Sequence variants of a minibinder against an IrrE N-terminal-like domain-containing protein

The target was an IrrE N-terminal-like domain-containing protein from Bacteroidota, possibly represented by a single domain. Its site comprised helices and adjoining loops bearing both hydrophobic and acidic side chains.

Target sequence: MEQGKERDLVLERIFQFFDEISIRYIFTEIETETFLPGIQIKNGVLQIDLQKLKYPGDLVHEAGHIAVTKSEERNGLNDNVIENNAEKAGDEIAVLLWSYAAAKKIGLAPEIVFHEDGYKGEAIWLREQFEGKNYIGLPLLQWMGLTDVEGKDAFPKMKAWLRE

Starting minibinder, 86 residues: SSKVKQGPEAEDRRFFLFYVAIKDLMAIYDGMLNSPKAEREKGATAILGLMAFMENGFKDASERKRRIIRELRREVDALVAYMRAQ

The predicted pose of the binder on its target:
Amino acid sequence: MEQGKERDLVLERIFQFFDEISIRYIFTEIETETFLPGIQIKNGVLQIDLQKLKYPGDLVHEAGHIAVTKSEERNGLNDNVIENNAEKAGDEIAVLLWSYAAAKKIGLAPEIVFHEDGYKGEAIWLREQFEGKNYIGLPLLQWMGLTDVEGKDAFPKMKAWLRE
Amino acid sequence: SSKVKQGPEAEDRRFFLFYVAIKDLMAIYDGMLNSPKAEREKGATAILGLMAFMENGFKDASERKRRIIRELRREVDALVAYMRAQ
């Protein structure tokens, strides 16, 4: 059997990772416009419309928002909370670095996550920072209990993928 | 598409993101007065670390941005010193 399309292989790796770390997701048709094509977060669950999903790496970024949200707050997490809540605007830096760590764990090229059509034009800069080991966001991931600056759990190793 | 040249608008968005993130952490940290000293120290480490990333990332930015960063550092240092003294 010929290997599946590159897209299908990327998606399989992402969903295997989500299953491993317990990111909740469902497949459904999304009839409304969404900030990221084919993805929305409803009540802490990724809703995925595979027909509308344009960039598989966007799943990793959105999973990052779930991941850095405290366990007790996750059921209230929706896209409108992320976009319109100043407290959640500060989490974006942590999500960027979390997404990079996830890409490395899954074996995805960074361009899959930090693609040129996203991140308000910052994708190339972000890839350059992280590939150069300028780990913007590391103090936040450490504070959230997800990694360490030094020692056996030092980034890019992750000691946990979901914030408690 | 969201493909944007790395210019003044992109730099301004990065700057604002860091600024908001640090202000948010300061507000949370200020609320930790009754937390154990070990937990307060984790908060201090996070804020000081992010402040250092911002200072390094914008060392070549406009004088206005560098002035804002210096002012923010003074606020961060004052809060950290106050909380460590408690």
């Amino acid at each position: 059997m010929e290997q599946g399309k590159e897209r299908d292989l990327v998606l399989e790796r992402i969903f295997q990772f989500f299953d491993e770390i317990s990111i909740r997701y469902i497949f459904t048709e999304i009839e409304t416009e969404t900030f990221l094509p084919g993805i929305q977060i409803k009540n802490g669950v990724l809703q995925i419309d595979l027909q509308k999903l344009k960039y598989p790496g966007d799943l990793v970024h959105e999973a990052g928002h779930i991941a850095v949200t405290k366990s007790e707050e996750r059921n209230g997490l929706n896209d409108n909370v992320i976009e319109n809540n100043a407290e959640k605007a500060g989490d974006e830096i942590a999500v960027l670095l979390w997404s990079y760590a996830a890409a490395k764990k899954i074996g995805l090229a960074p361009e899959i996550v930090f693609h040129e059509d996203g991140y308000k034009g910052e994708a190339i800069w972000l890839r350059e920072q992280f590939e150069g080991k300028n780990y913007i966001g590391l103090p936040l991931l450490q504070w959230m209990g997800l990694t360490d600056v030094e020692g056996k759990d030092a980034f890019p190793k992750m000691k946990a993928w979901l914030r408690e | 598409s969201s493909k944007v040249k790395q210019g003044p608008e992109a730099e301004d968005r990065r700057f604002f993101l860091f600024y908001v993130a640090i202000k948010d952490l300061m507000a949370i940290y200020d609320g930790m007065l009754n937390s154990p000293k070990a937990e307060r120290e984790k908060g201090a480490t996070a804020i000081l670390g992010l402040m250092a990333f911002m200072e390094n990332g914008f060392k070549d930015a406009s004088e206005r941005k560098r002035r804002i960063i210096r002012e923010l550092r003074r606020e961060v240092d004052a809060l950290v010193a106050y909380m460590r003294a408690q």

All structures and outcomes described here were model predictions rather than experimental measurements. Each trial was compared with the parent sequence, meaning the best design up to that point. Residues belong to the binder unless identified as the target's.

(1) Asparagine in place of Ser2, with phenylalanine in place of Gln6, was predicted to diminish binding. Within the binder's N-terminal loop, Ser2 had lacked a stable partner, whereas Gln6 had rested against target Trp125. The variant could not be placed reliably, leaving the cause unresolved.

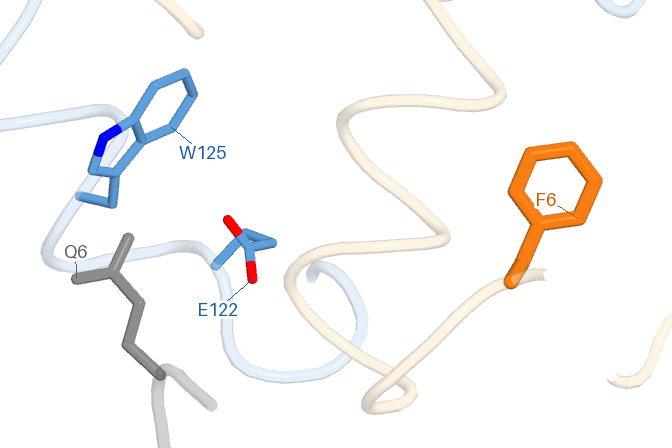
Phenylalanine (orange) in place of Gln6 (gray), superimposed on the parent pose, with target Glu122 and Trp125 (blue). Each close-up shows one of several predicted models, with close polar atoms joined by dashes; the text counts only contacts that most of the models share.

(2) With histidine in place of Ser1 and alanine in place of Val20, the design was expected to be a stronger binder. Neither residue at position 1 engaged the target steadily, and Ala20 in helix 1, like valine, only grazed target Ala89. Elsewhere, Gln6 gained contact with target Gly121 and Asp24 with target Glu87, suggesting an indirect effect. Both mutations were carried forward.

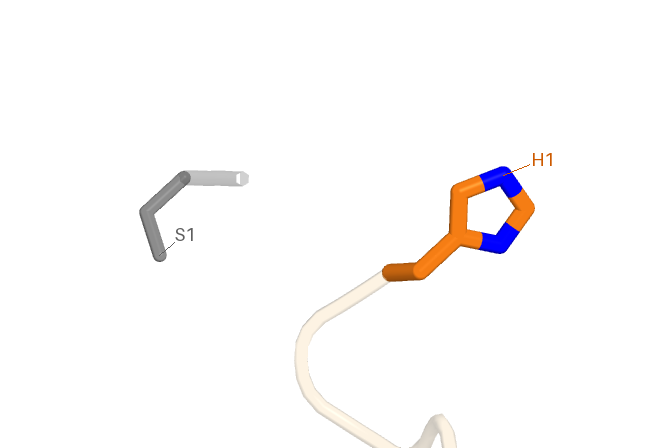
Histidine in place of Ser1, with no target residue near enough to show.

(3) Valine in place of Ile28 and arginine in place of Lys42 were predicted to diminish binding sharply. The smaller Val28 in helix 1 still met target Trp143, while position 42 in helix 2 stayed at its fringe. Arg13 gained a salt bridge to target Glu122, and Gln6 left target Gly121. These modest changes did not explain so large a loss.

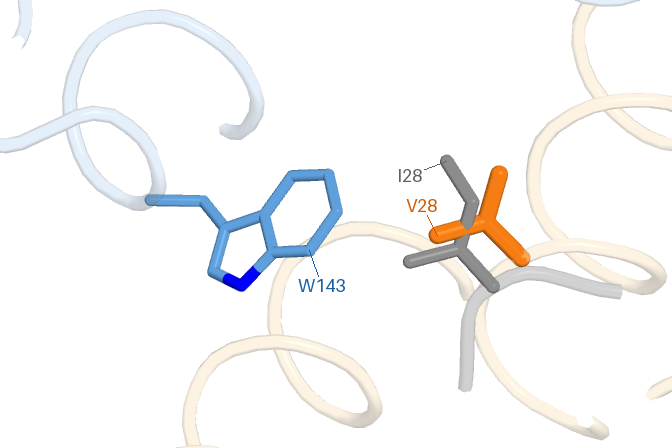
Valine in place of Ile28, beside target Trp143.

(4) A much weaker binder was expected from methionine in place of Phe18 and serine in place of Asp24, both in helix 1. Methionine preserved the contact with target Ile136, but serine only skimmed target Ala86, Glu87 and Gly90, where aspartate had leaned on Glu87. Gln6, Ala21 and Leu50 also lost contacts, suggesting widespread loosening.

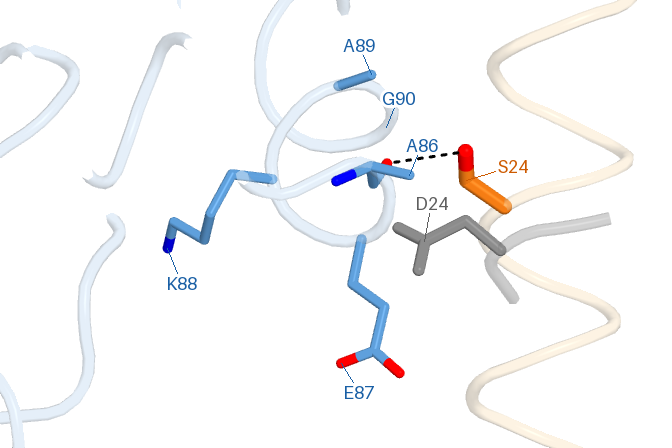
Serine in place of Asp24, near target Ala86, Glu87 and Gly90.

(5) Asparagine in place of Gln6, combined with isoleucine in place of Gly49, was predicted to diminish binding greatly. Gln6 had contacted target Gly121, and Gly49 in helix 2 had just reached target Pro139. A branched side chain might have crowded that proline, although no reliable pose was available to confirm this.

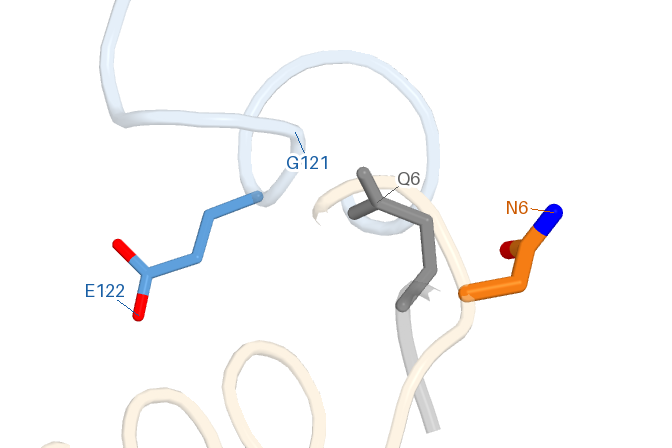
Asparagine in place of Gln6, with target Gly121 and Glu122.

(6) The variant with lysine in place of Ala10 and glycine in place of Ile28 was expected to be a weaker binder. Lys10 in helix 1 reached the acidic target Glu122 more fully than alanine had. However, Gly28 gave up most of the packing against target Trp143, and Gln6 left target Gly121. The lost hydrophobic contact may have outweighed any gain.

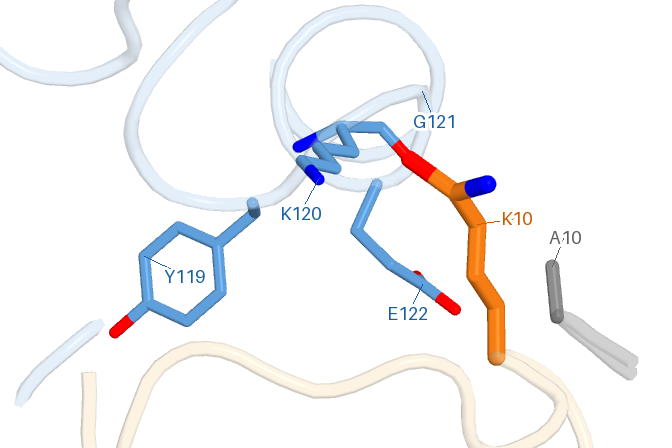
Lysine in place of Ala10, near target Tyr119 to Glu122.

(7) Glutamine in place of both Arg13 and Arg14 was predicted to diminish binding severely. In helix 1, Arg14 had lain against target Trp125 and formed a salt bridge with target Glu122, which Arg13 had only brushed. Removing positive charge there was a plausible cause, but the variant's placement was uncertain.

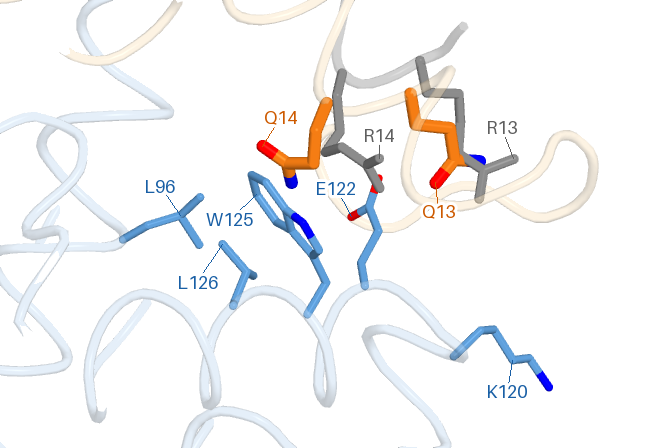
Glutamine in place of Arg13 and Arg14, with target Glu122 and Trp125.

(8) Leucine in place of Arg14 and glutamate in place of Phe18 were expected to yield a far weaker binder. No dependable pose emerged. Leucine could not reproduce the salt bridge to target Glu122, and glutamate introduced a charge where phenylalanine had met the nonpolar target Ile136. Either might have contributed.

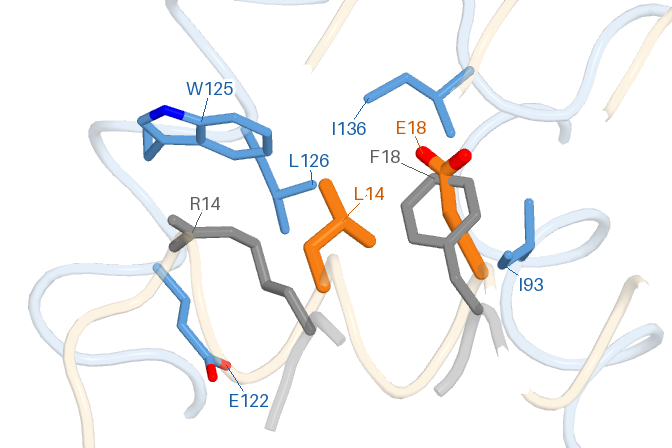
Leucine in place of Arg14 and glutamate in place of Phe18, with target Glu122, Trp125 and Ile136.

(9) For valine in place of Arg14 and tryptophan in place of Leu17, greatly diminished binding was predicted. Leu17 in helix 1 had fitted against target Ala89 and Ile93, where an indole may have been too bulky, and valine lacked the charge to pair with target Glu122. The modelled complex was too uncertain to test either explanation.

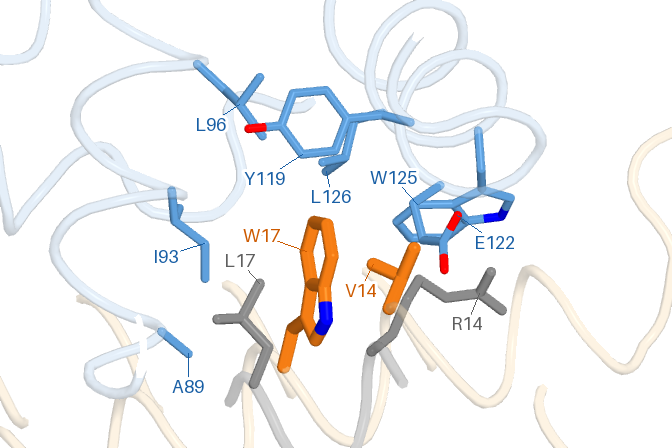
Valine in place of Arg14 and tryptophan in place of Leu17, with target Ala89, Ile93, Glu122 and Trp125.

(10) Leucine in place of Gln6 and threonine in place of Gly43 were predicted to boost binding greatly. Whereas glutamine had contacted target Gly121, Leu6 laid its nonpolar side chain against target Glu122 and Trp125. In helix 2, Thr43 supplied packing and a hydrogen bond to target Trp143, which glycine had scarcely reached. The pose shifted: Val4 met target Ile124 and Glu128, Arg13 formed a salt bridge with target Glu122, and Ala21 left target Ala89. Better engagement of both tryptophans may have explained the gain, and both mutations entered the parent sequence.

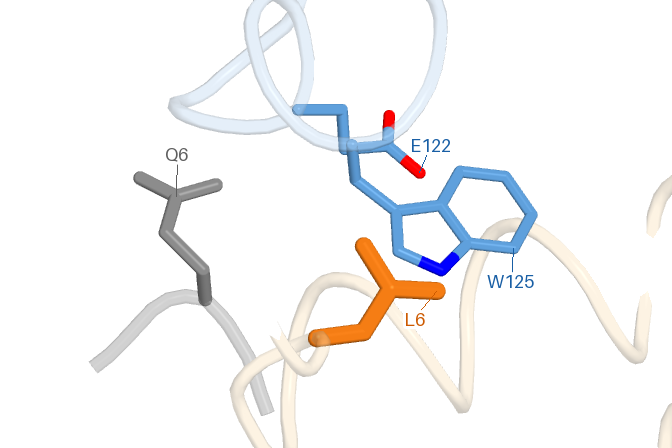
Leucine in place of Gln6, shown in the variant's pose with target Glu122 and Trp125.

(11) Methionine in place of Leu6 and leucine in place of Arg14 left predicted binding essentially unchanged. Both positions kept contact with target Trp125 but lost target Glu122, while Phe16 replaced Leu17 against target Ala89. The Arg14 salt bridge thus appeared dispensable in this background, perhaps because Arg13 also paired with that glutamate. The parent sequence was retained.

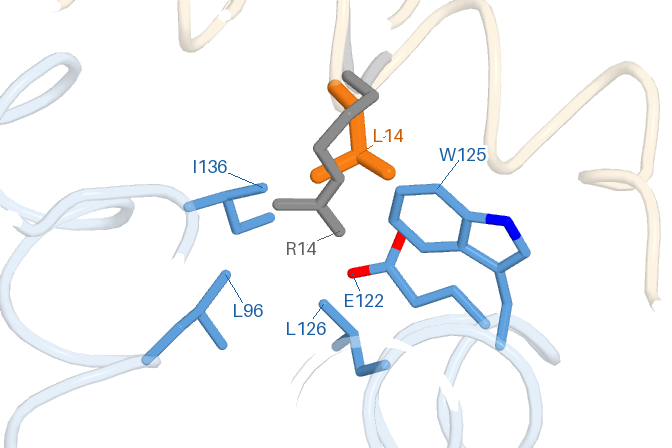
Leucine in place of Arg14, near target Glu122 and Trp125.

(12) With tyrosine in place of Ser2 and valine in place of Thr43, a much weaker binder was expected. Serine had grazed target Glu128, whereas tyrosine reached target Phe35, Leu36 and Gly118 in a shifted pose. Valine, lacking a hydroxyl, touched target Trp143 without the hydrogen bond. Although Ala46 gained target Pro139, Val4 and Leu6 lost contacts, so loop displacement may also have been costly.

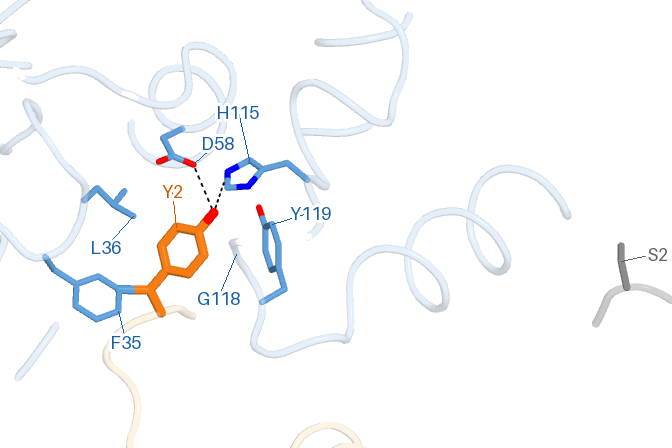
Tyrosine in place of Ser2, shown in the variant's pose with target Phe35, Leu36 and Gly118.

(13) Phenylalanine in place of Leu6 and histidine in place of Phe53 were predicted to diminish binding. In helix 2, His53 kept target Ile136 and Pro139, lost target Tyr135 and hydrogen-bonded to the backbone of target Gly137. The pose shifted, adding contacts for Phe16, Phe18 and Leu50. However, Phe6 found no stable partner and Val4 left target Ile124 and Glu128, suggesting that a loosened loop offset those gains.

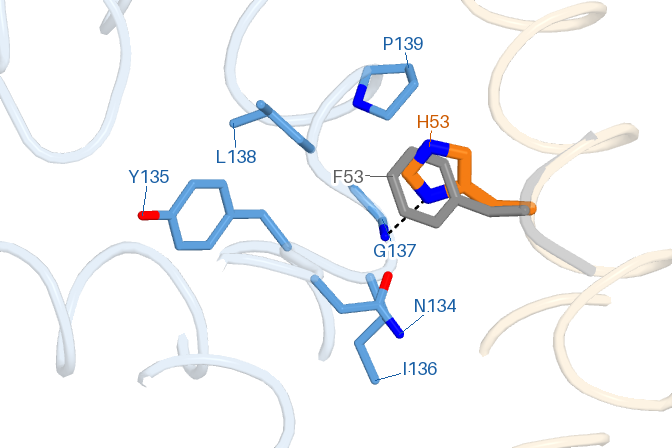
Histidine in place of Phe53, beside target Tyr135 to Pro139.

(14) Valine in place of Ala20, with asparagine in place of Asp24, was expected to make little difference to binding. Position 20 remained peripheral. Asn24 kept the packing against target Glu87 and added a hydrogen bond to its backbone, while Val4 lost target Ile124. Neither mutation was adopted from this trial.

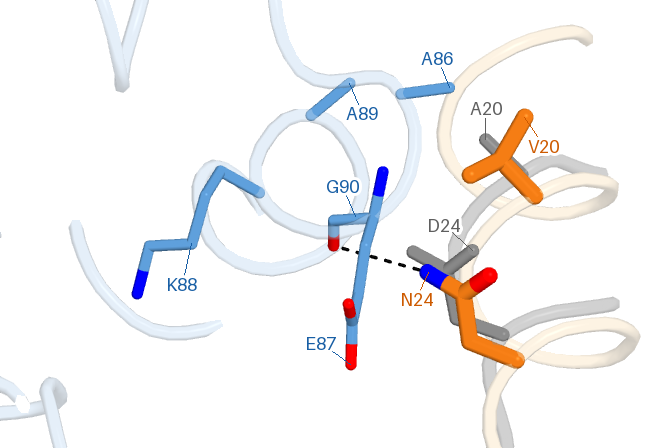
Valine in place of Ala20 and asparagine in place of Asp24, with target Ala86 to Gly90.

(15) A weaker binder was expected with glutamine in place of Asp24 and valine in place of Thr43. Gln24 stayed against target Glu87 and bonded to its backbone, while Val43 kept its packing against target Trp143 but lost the hydrogen bond. Because valine resembles threonine in shape, this result and trial 12 suggested a role for the hydroxyl, although neither isolated it.

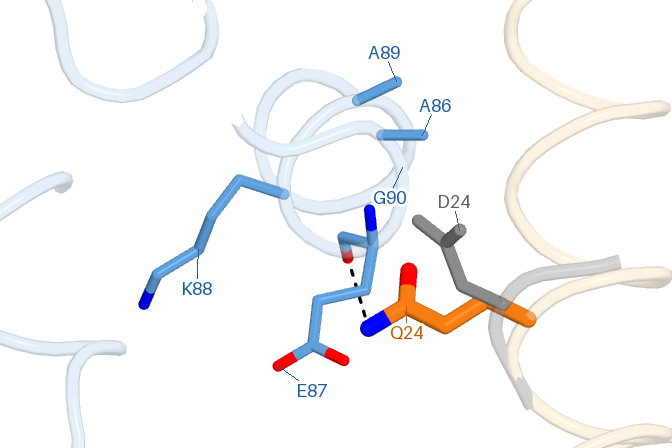
Glutamine in place of Asp24, near target Glu87 and its neighbors.

(16) Leucine in place of Asp24 and arginine in place of Lys42 were predicted to diminish binding. Leu24 still met target Glu87, and Arg42 remained marginal to target Trp143, but Leu50 lost target Leu140. Leucine may have suited its polar neighbor poorly, although arginine, also present in trial 3, could equally have been responsible.

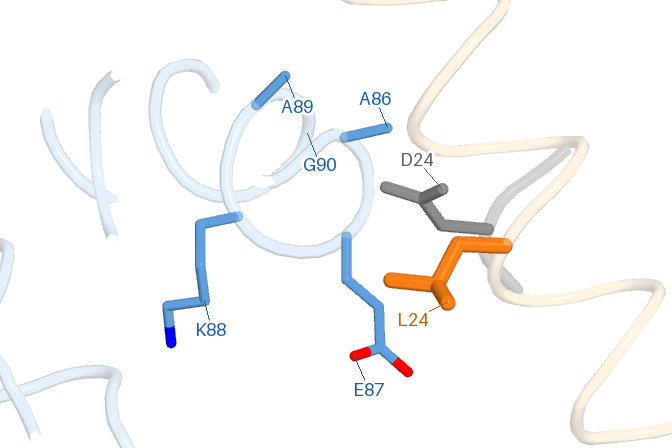
Leucine in place of Asp24, with target Ala86 to Gly90.

(17) Asparagine in place of Asp24 and glutamine in place of Phe53 were predicted to boost binding. Asn24 remained against target Glu87 without a like charge, and Leu17 lost target Ala89. Where phenylalanine had offered only packing, Gln53 hydrogen-bonded to the backbone of target Tyr135 and Gly137 while still covering target Ile136 and Pro139. The neutral result with Asn24 in trial 14 pointed toward glutamine as the source of the gain, without isolating it. Both mutations were kept.

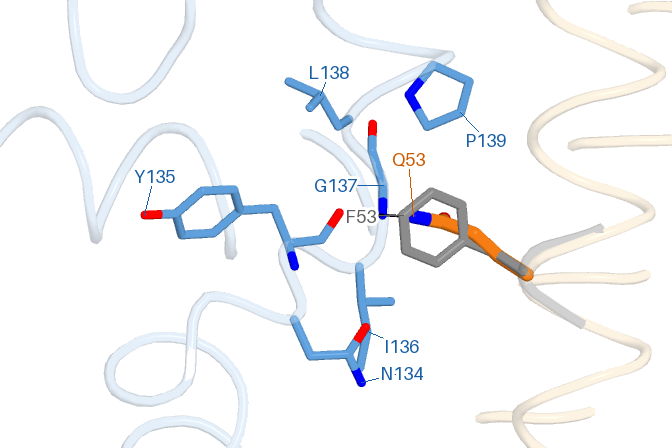
Glutamine in place of Phe53, beside target Tyr135, Ile136, Gly137 and Pro139.

The trial 17 design ranked best overall and was expected to be a much stronger binder than the starting sequence. It carried His1, Leu6, Ala20, Asn24, Thr43 and Gln53, and its interface was modelled with confidence.

Final sequence: HSKVKLGPEAEDRRFFLFYAAIKNLMAIYDGMLNSPKAEREKTATAILGLMAQMENGFKDASERKRRIIRELRREVDALVAYMRAQ

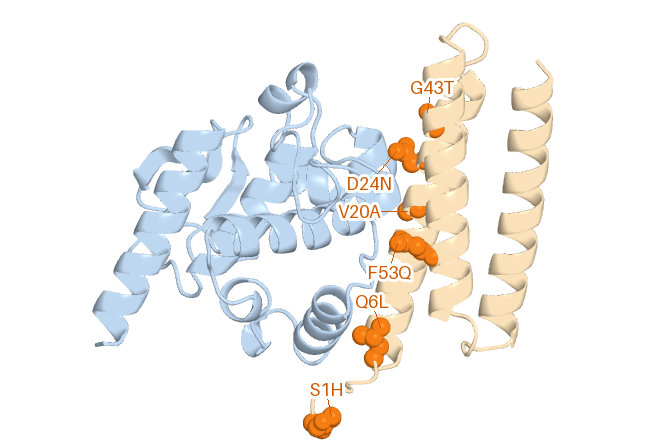
The final complex, with the target pale blue, the binder pale orange and side chains differing from the start as orange spheres.

Overall, the predictions favored aliphatic side chains at binder positions 4 and 6 against target Trp125, with positive charge from Arg13 or Arg14 near target Glu122. Hydrophobic Leu17, Phe18 and Leu50 covered target Ile93, Ile136 and Leu140, while Leu25, Ile28 and Ala46 surrounded target Trp143. The favored polar residues combined packing with hydrogen bonding, namely threonine at 43 and glutamine at 53, and asparagine was accommodated at 24. Although mutations were only tested in pairs, the predictions argued against phenylalanine at 6, added bulk at 2, 17 or 49, charge at 18, smaller residues at 28, arginine at 42, valine at 43, and removing Arg13 and Arg14 together.